# A nanobody against the restriction enzyme MthTI

The target was MthTI, a type II restriction enzyme from Methanothermobacter thermautotrophicus. The site combined an acidic stretch of β-strand with neighbouring loops and helices. All structures and outcomes here came from a structural model and remain unverified predictions.

Target sequence: MSNLLQAIMNIKSIQERNLGSYKGVQDSKNRMNQMGVTLEVFLKDAFCNTFDIENKDLVYSEYFSYLGNQNNPPDMILKGGDAVEVKKITGIKTSIQLNSSYPKSKLFVSDSRITEACKNCEDWEVKDIIYAIGTIPNRVLKLMFFVYGDCYAASPSIYQRIVEEVKGGLHSTGLEFSETNELGRINRVDPLGITDLRVRGMWIIKHPIKVFKNIIPPESIKNNNFNLIALMKAEKYKQFPKKDRKRIEAEDNIEVTDVKIKDPDNPAKLLDSVLVRYDEI

Starting nanobody: EVQLVESGGGVVQPGGSLRLSCAASGFTFKSYEMSWVRQAPGKGPEWVSRISGKGSYTLYADSVKGRFTISRDNSKNTLYLQMNSLRPEDTALYYCARWIYEDKTFDSSSQGTLVTVSS

Predicted structure:
């Protein structure tokens, strides 16, 4: 079975093989650029160690219980493991658009936006979710940030309270509304009655490099060829197989550091967390 | 319990050099980023330098860049600060701390070691 620690080590291995293992120095900056693949394919290959394999779909079926579509979260579920949501952005300071779905601390089988295939891919009720955020200026992957939802997003009740308050405000306007999963829908707003207004939440969250800048100083990343960063609770890190933890901790060019972060539900509280970094200069 | 013990301070003339040491115990030294902090007489604490757990990166305050070098030896649980081209304004109590807080808050402190730069 695969997990995030294995994916990190596989990314490190392919980066090193392409940059320094050949006779003659290579200028290529990362594997994604060299292979001409999407970020999602790169991440599937990272979990499966399939960067150089022709018939990847057979291996993917061994490691993933679910591979998603462009319209429904998550993008993938590891067999017996975490869900992964992939986000591509072109700027390191850009906020991440989440559209009509607020950020998730965990993924629940009851989430209305997941497919029946996703609900039925395993026997599960709740999963940890990894936001895999790739910063790709000029088609070169410069930053790969893995952050668990429970380090980054608040509990659903915090967002749901805001949704209910906004819905309540819309209903108090006296306009005609239809039943919807959106915040509201106002029909026939023009004289011909051919225009409807859809009121949807467009959720935006700050990039984790901005959120966690004090434990990840900009000076420590800005001139690097590639940075890989992962952030998780200490209790999540301890749940990975001991062999995987020992292997990643033994890597000379991977930093595994105990840090404290503010609780997304209450910034007066601190969470014991693990920060993993692989920085390619 | 976390213990940090500094040594290597003393009196030196401007332009001189000193090497500070910080012996750590009571925690897994290599799992923590470490900092040097100084406090001049009548002043508040000033961050000087920071080093990652395995030493893969270092950071320096602008006032000491090019003159000070932070390093660590994880086999000896020891943090170092090599201070060259010392100036009178470097006179301060120097101490080490773990860097683990998101907001630049230092986790722990110690007695420190006094550095005096005078002619």
């Amino acid at each position: 079975m695969s997990n995030l620690l294995q994916a990190i080590m596989n990314i490190k291995s392919i980066q090193e093989r392409n940059l320094g293992s050949y006779k003659g120095v290579q200028d290529s900056k990362n594997r994604m650029n060299q292979m001409g693949v999407t970020l999602e394919v790169f991440l599937k290959d990272a979990f499966c160690n399939t960067f150089d394999i022709e018939n990847k779909d057979l291996v993917y079926s061994e490691y993933f219980s679910y591979l998603g579509n462009q319209n429904n979260p998550p993008d993938m579920i590891l067999k017996g493991g975490d869900a992964v949501e992939v986000k591509k952005i072109t700027g390191i300071k850009t906020s991440i658009q989440l559209n009509s779905s607020y950020p998730k601390s965990k993924l629940f089988v009851s989430d209305s936006r997941i497919t029946e295939a996703c609900k039925n891919c395993e026997d599960w009720e709740v999963k940890d979710i990894i936001y895999a955020i790739g910063t790709i200026p000029n088609r070169v992957l410069k930053l790969m940030f893995f952050v668990y939802g429970d380090c980054y997003a608040a509990s659903p009740s915090i967002y749901q309270r805001i949704v209910e308050e906004v819905k309540g405000g819309l209903h108090s306007t006296g306009l005609e509304f239809s039943e919807t999963n959106e915040l509201g829908r106002i029909n026939r707003v023009d004289p011909l009655g051919i225009t409807d207004l859809r009121v949807r939440g467009m959720w935006i969250i700050k990039h984790p490099i901005k959120v966690f800048k004090n434990i990840i100083p900009p000076e420590s990343i800005k001139n690097n060829n590639f940075n890989l960063i992962a952030l998780m609770k200490a209790e999540k890190y301890k749940q990975f197989p001991k062999k995987d933890r020992k292997r990643i901790e033994a890597e000379d060019n991977i930093e595994v550091t105990d840090v404290k972060i503010k609780d997304p539900d209450n910034p007066a509280k601190l969470l014991d967390s693990v920060l993993v970094r692989y920085d390619e200069i | 319990e976390v213990q940090l013990v500094e040594s290597g301070g003393g009196v030196v003339q401007p332009g001189g050099s000193l090497r500070l040491s910080c012996a750590a115990s009571g925690f897994t030294f290599k799992s923590y980023e470490m900092s040097w902090v100084r406090q001049a007489p009548g002043k508040g604490p000033e961050w000087v330098s920071r080093i990652s757990g395995k030493g893969s990166y270092t950071l320096y305050a602008d006032s000491v860049k090019g003159r000070f070098t932070i390093s660590r030896d994880n086999s000896k649980n020891t943090l170092y600060l090599q201070m060259n081209s010392l100036r009178p304004e470097d006179t301060a109590l120097y101490y080490c701390a773990r860097w683990i807080y998101e907001d630049k808050t230092f986790d722990s402190s110690s007695q420190g070691t006094l550095v005096t730069v005078s002619s």

Numbering ran sequentially along each chain, not by an antibody scheme. At the start, the binder's CDR2 loop surrounded target Glu255 with hydrogen bonds, while binder Ser31 and Ile100 paired backbone to backbone with target Asp258 and Lys260, respectively. Each candidate was made from the running best and compared with it.

## The face over target Asn214 and Pro217

Candidate 1 changed Leu59 to Tyr and Phe106 to Asp, and ranked about level with the start, which remained the running best. Leu59, just past CDR2, had rested against target Pro217 and Glu219, whereas Phe106 in CDR3 had no lasting partner. The mutant could not be placed reliably, so its contacts were unknown.

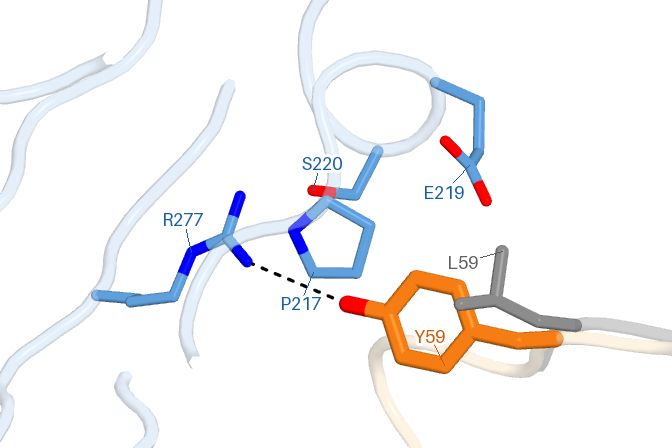
Leu59 to Tyr, with the old side chain in gray, the new one in orange, and target Pro217, Glu219, Ser220 and Arg277 in blue. Throughout, dashed lines are the polar contacts of just the one model drawn; the text goes by what most predictions agree on, which may be fewer bonds.

Candidate 2, Glu33 to Trp with Phe106 to Asp, underperformed in silico and was dropped. Glu33, at the end of CDR1, had only grazed target Thr257. Tryptophan offered far more nonpolar surface, but the pose was too uncertain to explain the loss.

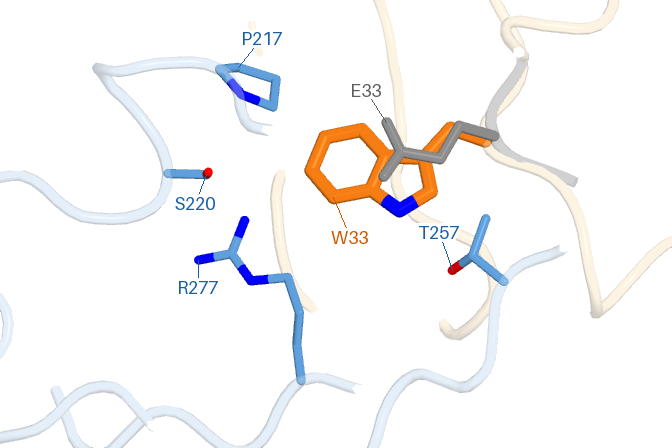
Glu33 to Trp, with target Pro217, Ser220, Thr257 and Arg277.

In candidate 3, Glu102 to Gly and Asp107 to Gln lowered predicted affinity and were set aside. Glu102 had lain against target Asn214 and hydrogen-bonded to it through the backbone, while Asp107 had no stable contact. Each mutation removed a negative charge from CDR3, but without a dependable pose neither could be blamed.

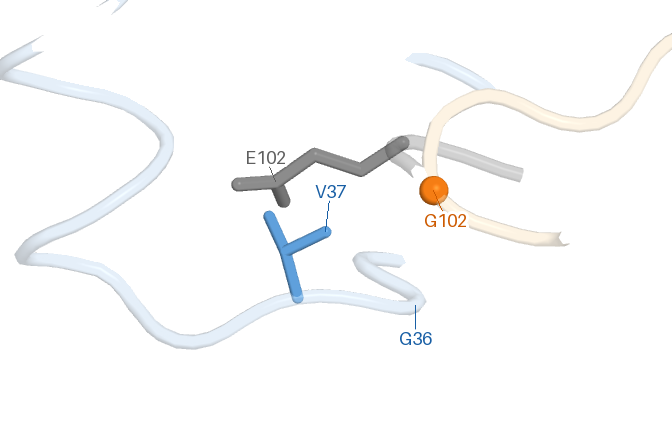
Glu102 to Gly, with the old binder laid onto the new pose and target Gly36 and Val37 drawn.

Candidate 4 combined Glu33 to Trp with Leu59 to Tyr and ranked lower, leaving the start in place. It put large aromatics at positions that had faced target Thr257, Pro217 and Glu219. Whether they crowded that surface was unclear, because the model settled on no convincing arrangement.

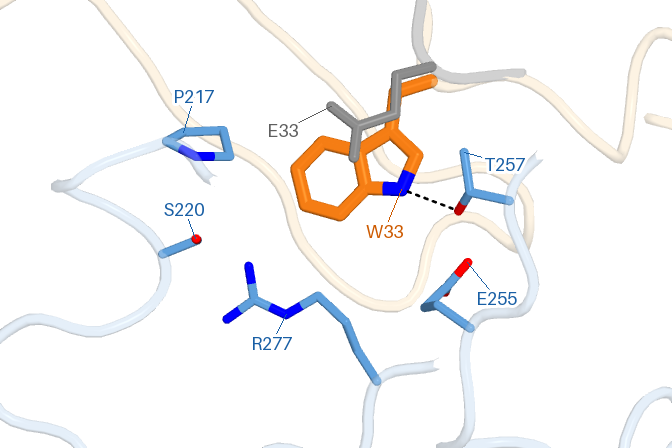
Glu33 to Trp, with target Pro217, Ser220, Glu255, Thr257 and Arg277.

Candidate 5 combined Leu59 to Tyr with Glu102 to Gly and ranked higher, becoming the running best. Tyr59 lay against target Pro217 and Ser220, where leucine had met Pro217 and Glu219, and Gly102 only brushed target Asn214. Binder Tyr57 gained packing against target Glu255 and Asp279, while binder Arg50 left Pro217. A broader ring and a more flexible CDR3 may have helped together, since neither mutation had brought a gain with other partners.

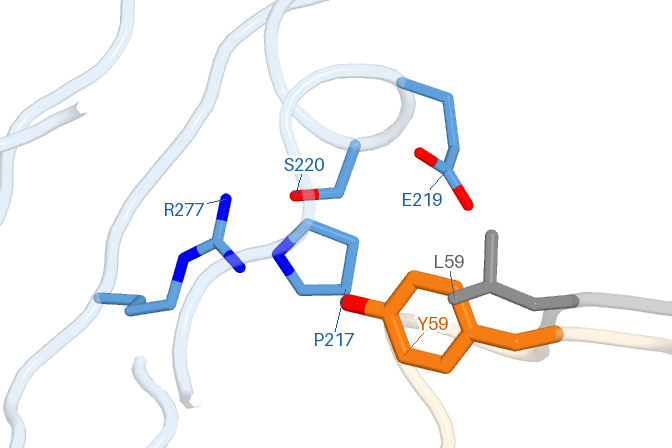
Leu59 to Tyr, with target Pro217, Glu219, Ser220 and Arg277.

Candidate 6 carried Glu33 to Trp, Thr105 to Phe, Phe106 to Asp and Asp107 to Gln; predicted affinity rose, and all four were kept. Where glutamate had hardly reached the target, Trp33 covered Pro217, Ser220 and Thr257 and hydrogen-bonded to the threonine. The mutated CDR3 positions had no persistent contacts before or after. Binder Trp47 met target Glu219, and binder Arg50 formed a salt bridge to that glutamate and regained Pro217. In exchange, binder Gly55, Tyr57 and Tyr59 lost contacts with target Glu255, Arg277 and Pro217, respectively.

An indole suits a proline ring, and removing an acid near an acidic surface plausibly helped. However, Trp33 was not tested alone and had appeared in two lower-ranked candidates, so any benefit seemed to depend on its surroundings.

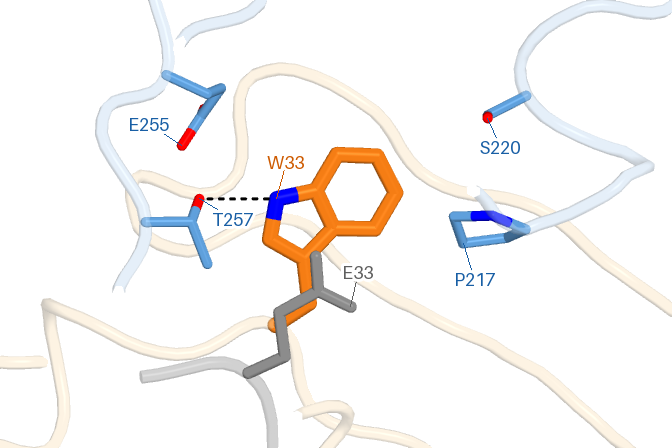
Glu33 to Trp, with target Pro217, Ser220, Glu255 and Thr257.

## CDR3 and its base

Candidate 7, Gly102 to Asn with Phe105 to Leu, probably ranked lower and was not kept. In the running best, Gly102 now shared a backbone hydrogen bond with target Asn214, which Asn102 scarcely touched. Position 105 stayed out of contact. Binder Trp99 and Tyr101 gained packing against target Ile216 and Leu270, respectively, without apparent benefit. Glycine may have allowed a backbone shape that asparagine held less easily.

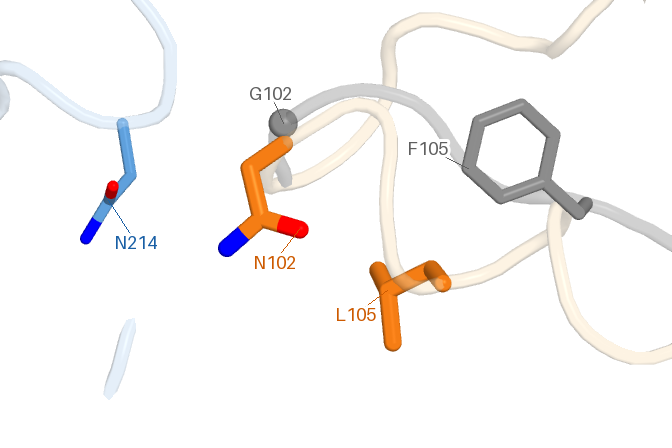
Gly102 to Asn and Phe105 to Leu, with target Asn214.

Arg98 to Lys and Ser108 to Trp made up candidate 8, which was disfavored by the calculation and discarded. Neither position engaged the target in either form. Binder Trp33 lost target Ser220, and binder Trp99 lost a hydrogen bond to the backbone of target Ile215, although binder Tyr101 reached Leu270. Altering the base of CDR3 may have shifted the loop indirectly.

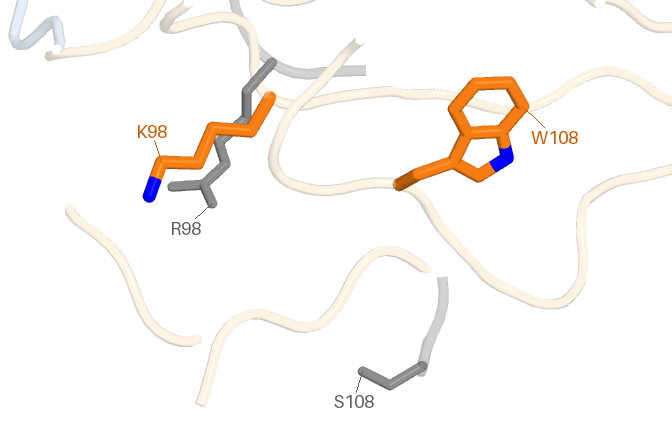
Arg98 to Lys and Ser108 to Trp, with no target residue close enough to draw.

## Along the target's strand and helix

Candidate 9 changed Ser52 to His and Tyr59 to Arg, and predicted affinity fell sharply, so neither was retained. Ser52 had nestled against target Glu255 and hydrogen-bonded to it, while Tyr59 had by now settled on target Glu219 and Ser220. No trustworthy pose emerged. Histidine may have been too bulky for the tight CDR2 turn, or arginine a poor substitute for a ring despite the nearby acid.

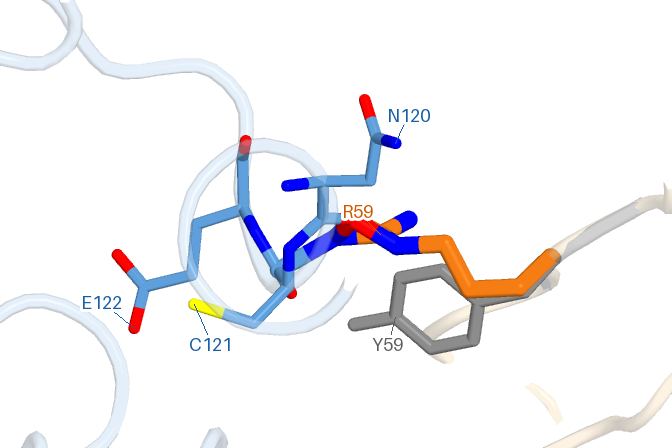
Tyr59 to Arg, with the old binder laid onto the new pose and target Asn120, Cys121 and Glu122 drawn.

With Lys30 to Ser and Phe105 to Leu, candidate 10 outperformed the running best in silico and replaced it. Neither position held a stable contact before or after, and the only difference was that binder Trp33 left target Ser220, so the contacts did not explain the gain. The presence of Leu105 here did suggest that Asn102 had been the likelier liability in candidate 7.

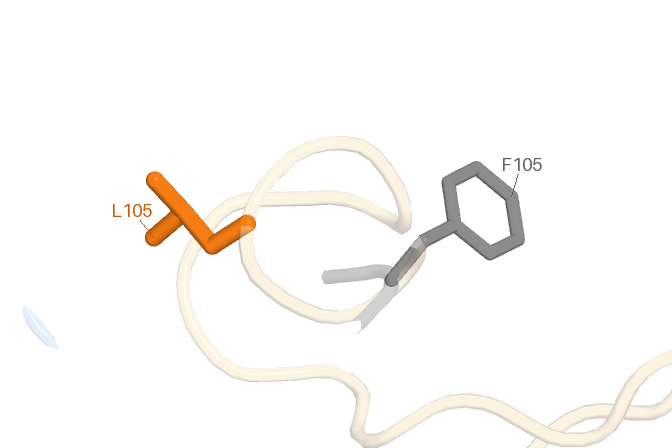
Phe105 to Leu, with the old binder laid onto the new pose and no target residue near enough to draw.

Candidate 11, Tyr32 to Arg with Ile100 to Tyr, ranked far lower and was dropped. Tyr32 had leaned on target Asp258, and the backbone of Ile100 had paired with that of target Lys260. The mutant's placement was unreliable, giving no evidence of a salt bridge from Arg32 to Asp258. Losing the CDR1 ring or adding a hydroxyl at position 100 could each have been responsible.

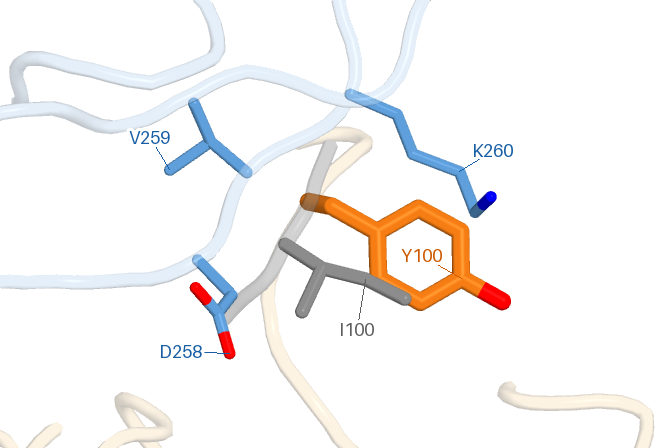
Ile100 to Tyr, with target Asp258, Val259 and Lys260.

Candidate 12, Ser31 to Lys with Ile100 to Phe, was favored by the calculation and became the running best. Both positions kept their backbone hydrogen bonds and added packing, Lys31 against target Asp258 and Phe100 against target Lys260. Binder Gly55 also recovered its backbone hydrogen bond to target Glu255. Lysine plausibly suited the acidic neighbourhood, though no salt bridge appeared, and a phenyl ring can lie along a lysine's aliphatic stem. The two contributions could not be separated.

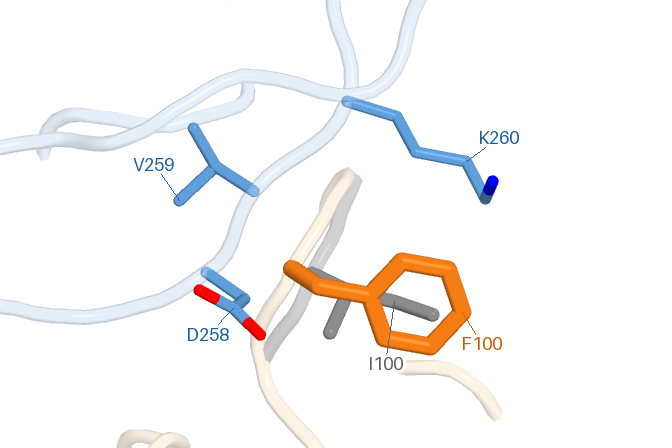
Ile100 to Phe, with target Asp258, Val259 and Lys260.

Candidate 13 changed only Tyr59 to Asn and underperformed heavily in silico, so tyrosine stayed. The ring had covered target Glu219 and Ser220, whereas asparagine just grazed Glu219. Binder Tyr57 picked up contacts with target Pro217, Glu219 and Ser220, but binder Lys31, Trp47 and Arg50 lost their packing against Asp258, Glu219 and Pro217, respectively. This single mutation suggested that bulk at position 59 supported the wider interface.

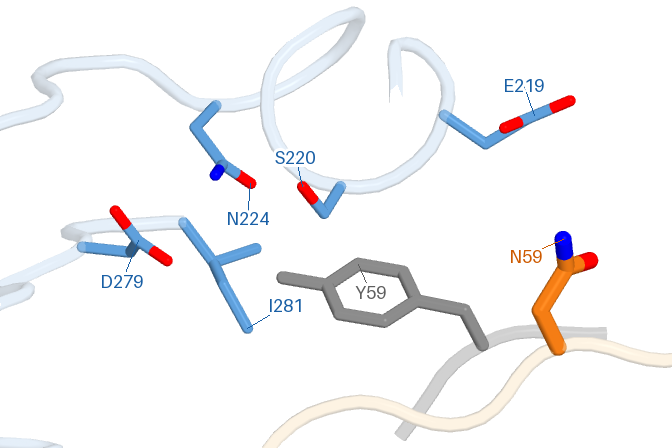
Tyr59 to Asn, with target Glu219, Ser220, Asn224, Asp279 and Ile281.

## The outer side of CDR3

In candidate 14, Lys104 to Thr and Leu105 to Phe left predicted affinity essentially unchanged, and the running best stood. Neither the old nor the new side chains held on to the target, which probably explained the tolerance for losing a charge and adding a ring.

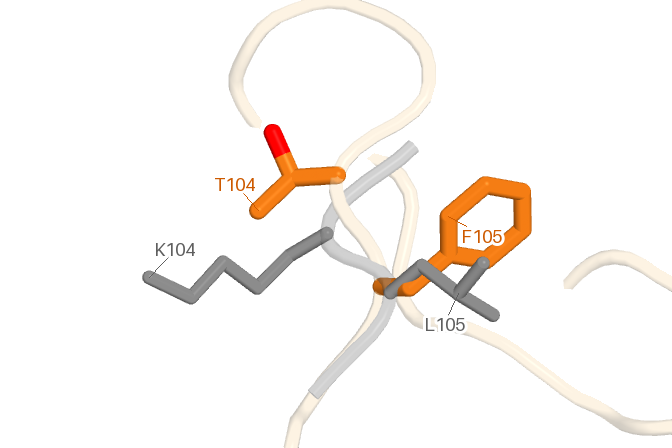
Leu105 to Phe and Lys104 to Thr, with no target residue close enough to draw.

Candidate 15 paired Lys104 to Thr with Leu105 to Met, ranked about the same and was not adopted. Again neither position made a lasting contact. Leucine, phenylalanine and methionine appeared roughly interchangeable at position 105.

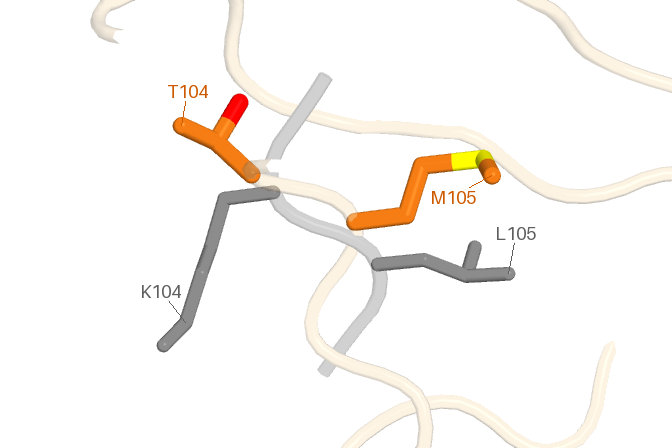
Leu105 to Met and Lys104 to Thr, with no target residue near enough to show.

## The whole interface

The overall best was candidate 12, which ranked far higher than the start and had a confidently predicted interface. It carried Lys30 to Ser, Ser31 to Lys, Glu33 to Trp, Leu59 to Tyr, Ile100 to Phe, Glu102 to Gly, Thr105 to Leu, Phe106 to Asp and Asp107 to Gln.

Final nanobody: EVQLVESGGGVVQPGGSLRLSCAASGFTFSKYWMSWVRQAPGKGPEWVSRISGKGSYTYYADSVKGRFTISRDNSKNTLYLQMNSLRPEDTALYYCARWFYGDKLDQSSSQGTLVTVSS

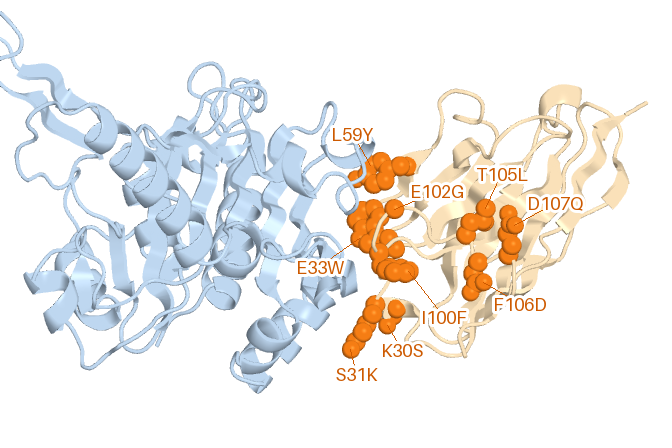
The final complex, with the target in pale blue, the binder in pale orange and side chains that differ from the start as orange spheres.

Along the target's strand, the predictions favored a binder anchored by hydrogen bonds: a compact turn from Ser52 to Ser56 around target Glu255, and backbone pairing from positions 31 and 100 to target Asp258 and Lys260. Lys31 and Phe100 together added packing there, alongside Tyr32.

Over target Pro217, Glu219 and Ser220, they favored broad aromatic side chains, most clearly binder Tyr59, accompanied by Trp33, Trp47 and a salt bridge from Arg50. Near target Asn214, the preferred design used aromatic Trp99 and Tyr101 followed by a flexible Gly102.

The calculation disfavored a short polar residue at binder position 59, along with the pairs His52 with Arg59, Arg32 with Tyr100, and Lys98 with Trp108. Positions 104 and 105 tolerated variation. Adding positive charge was not sufficient on this acidic site, and it was favored only in a design that kept its aromatic packing and backbone pairing.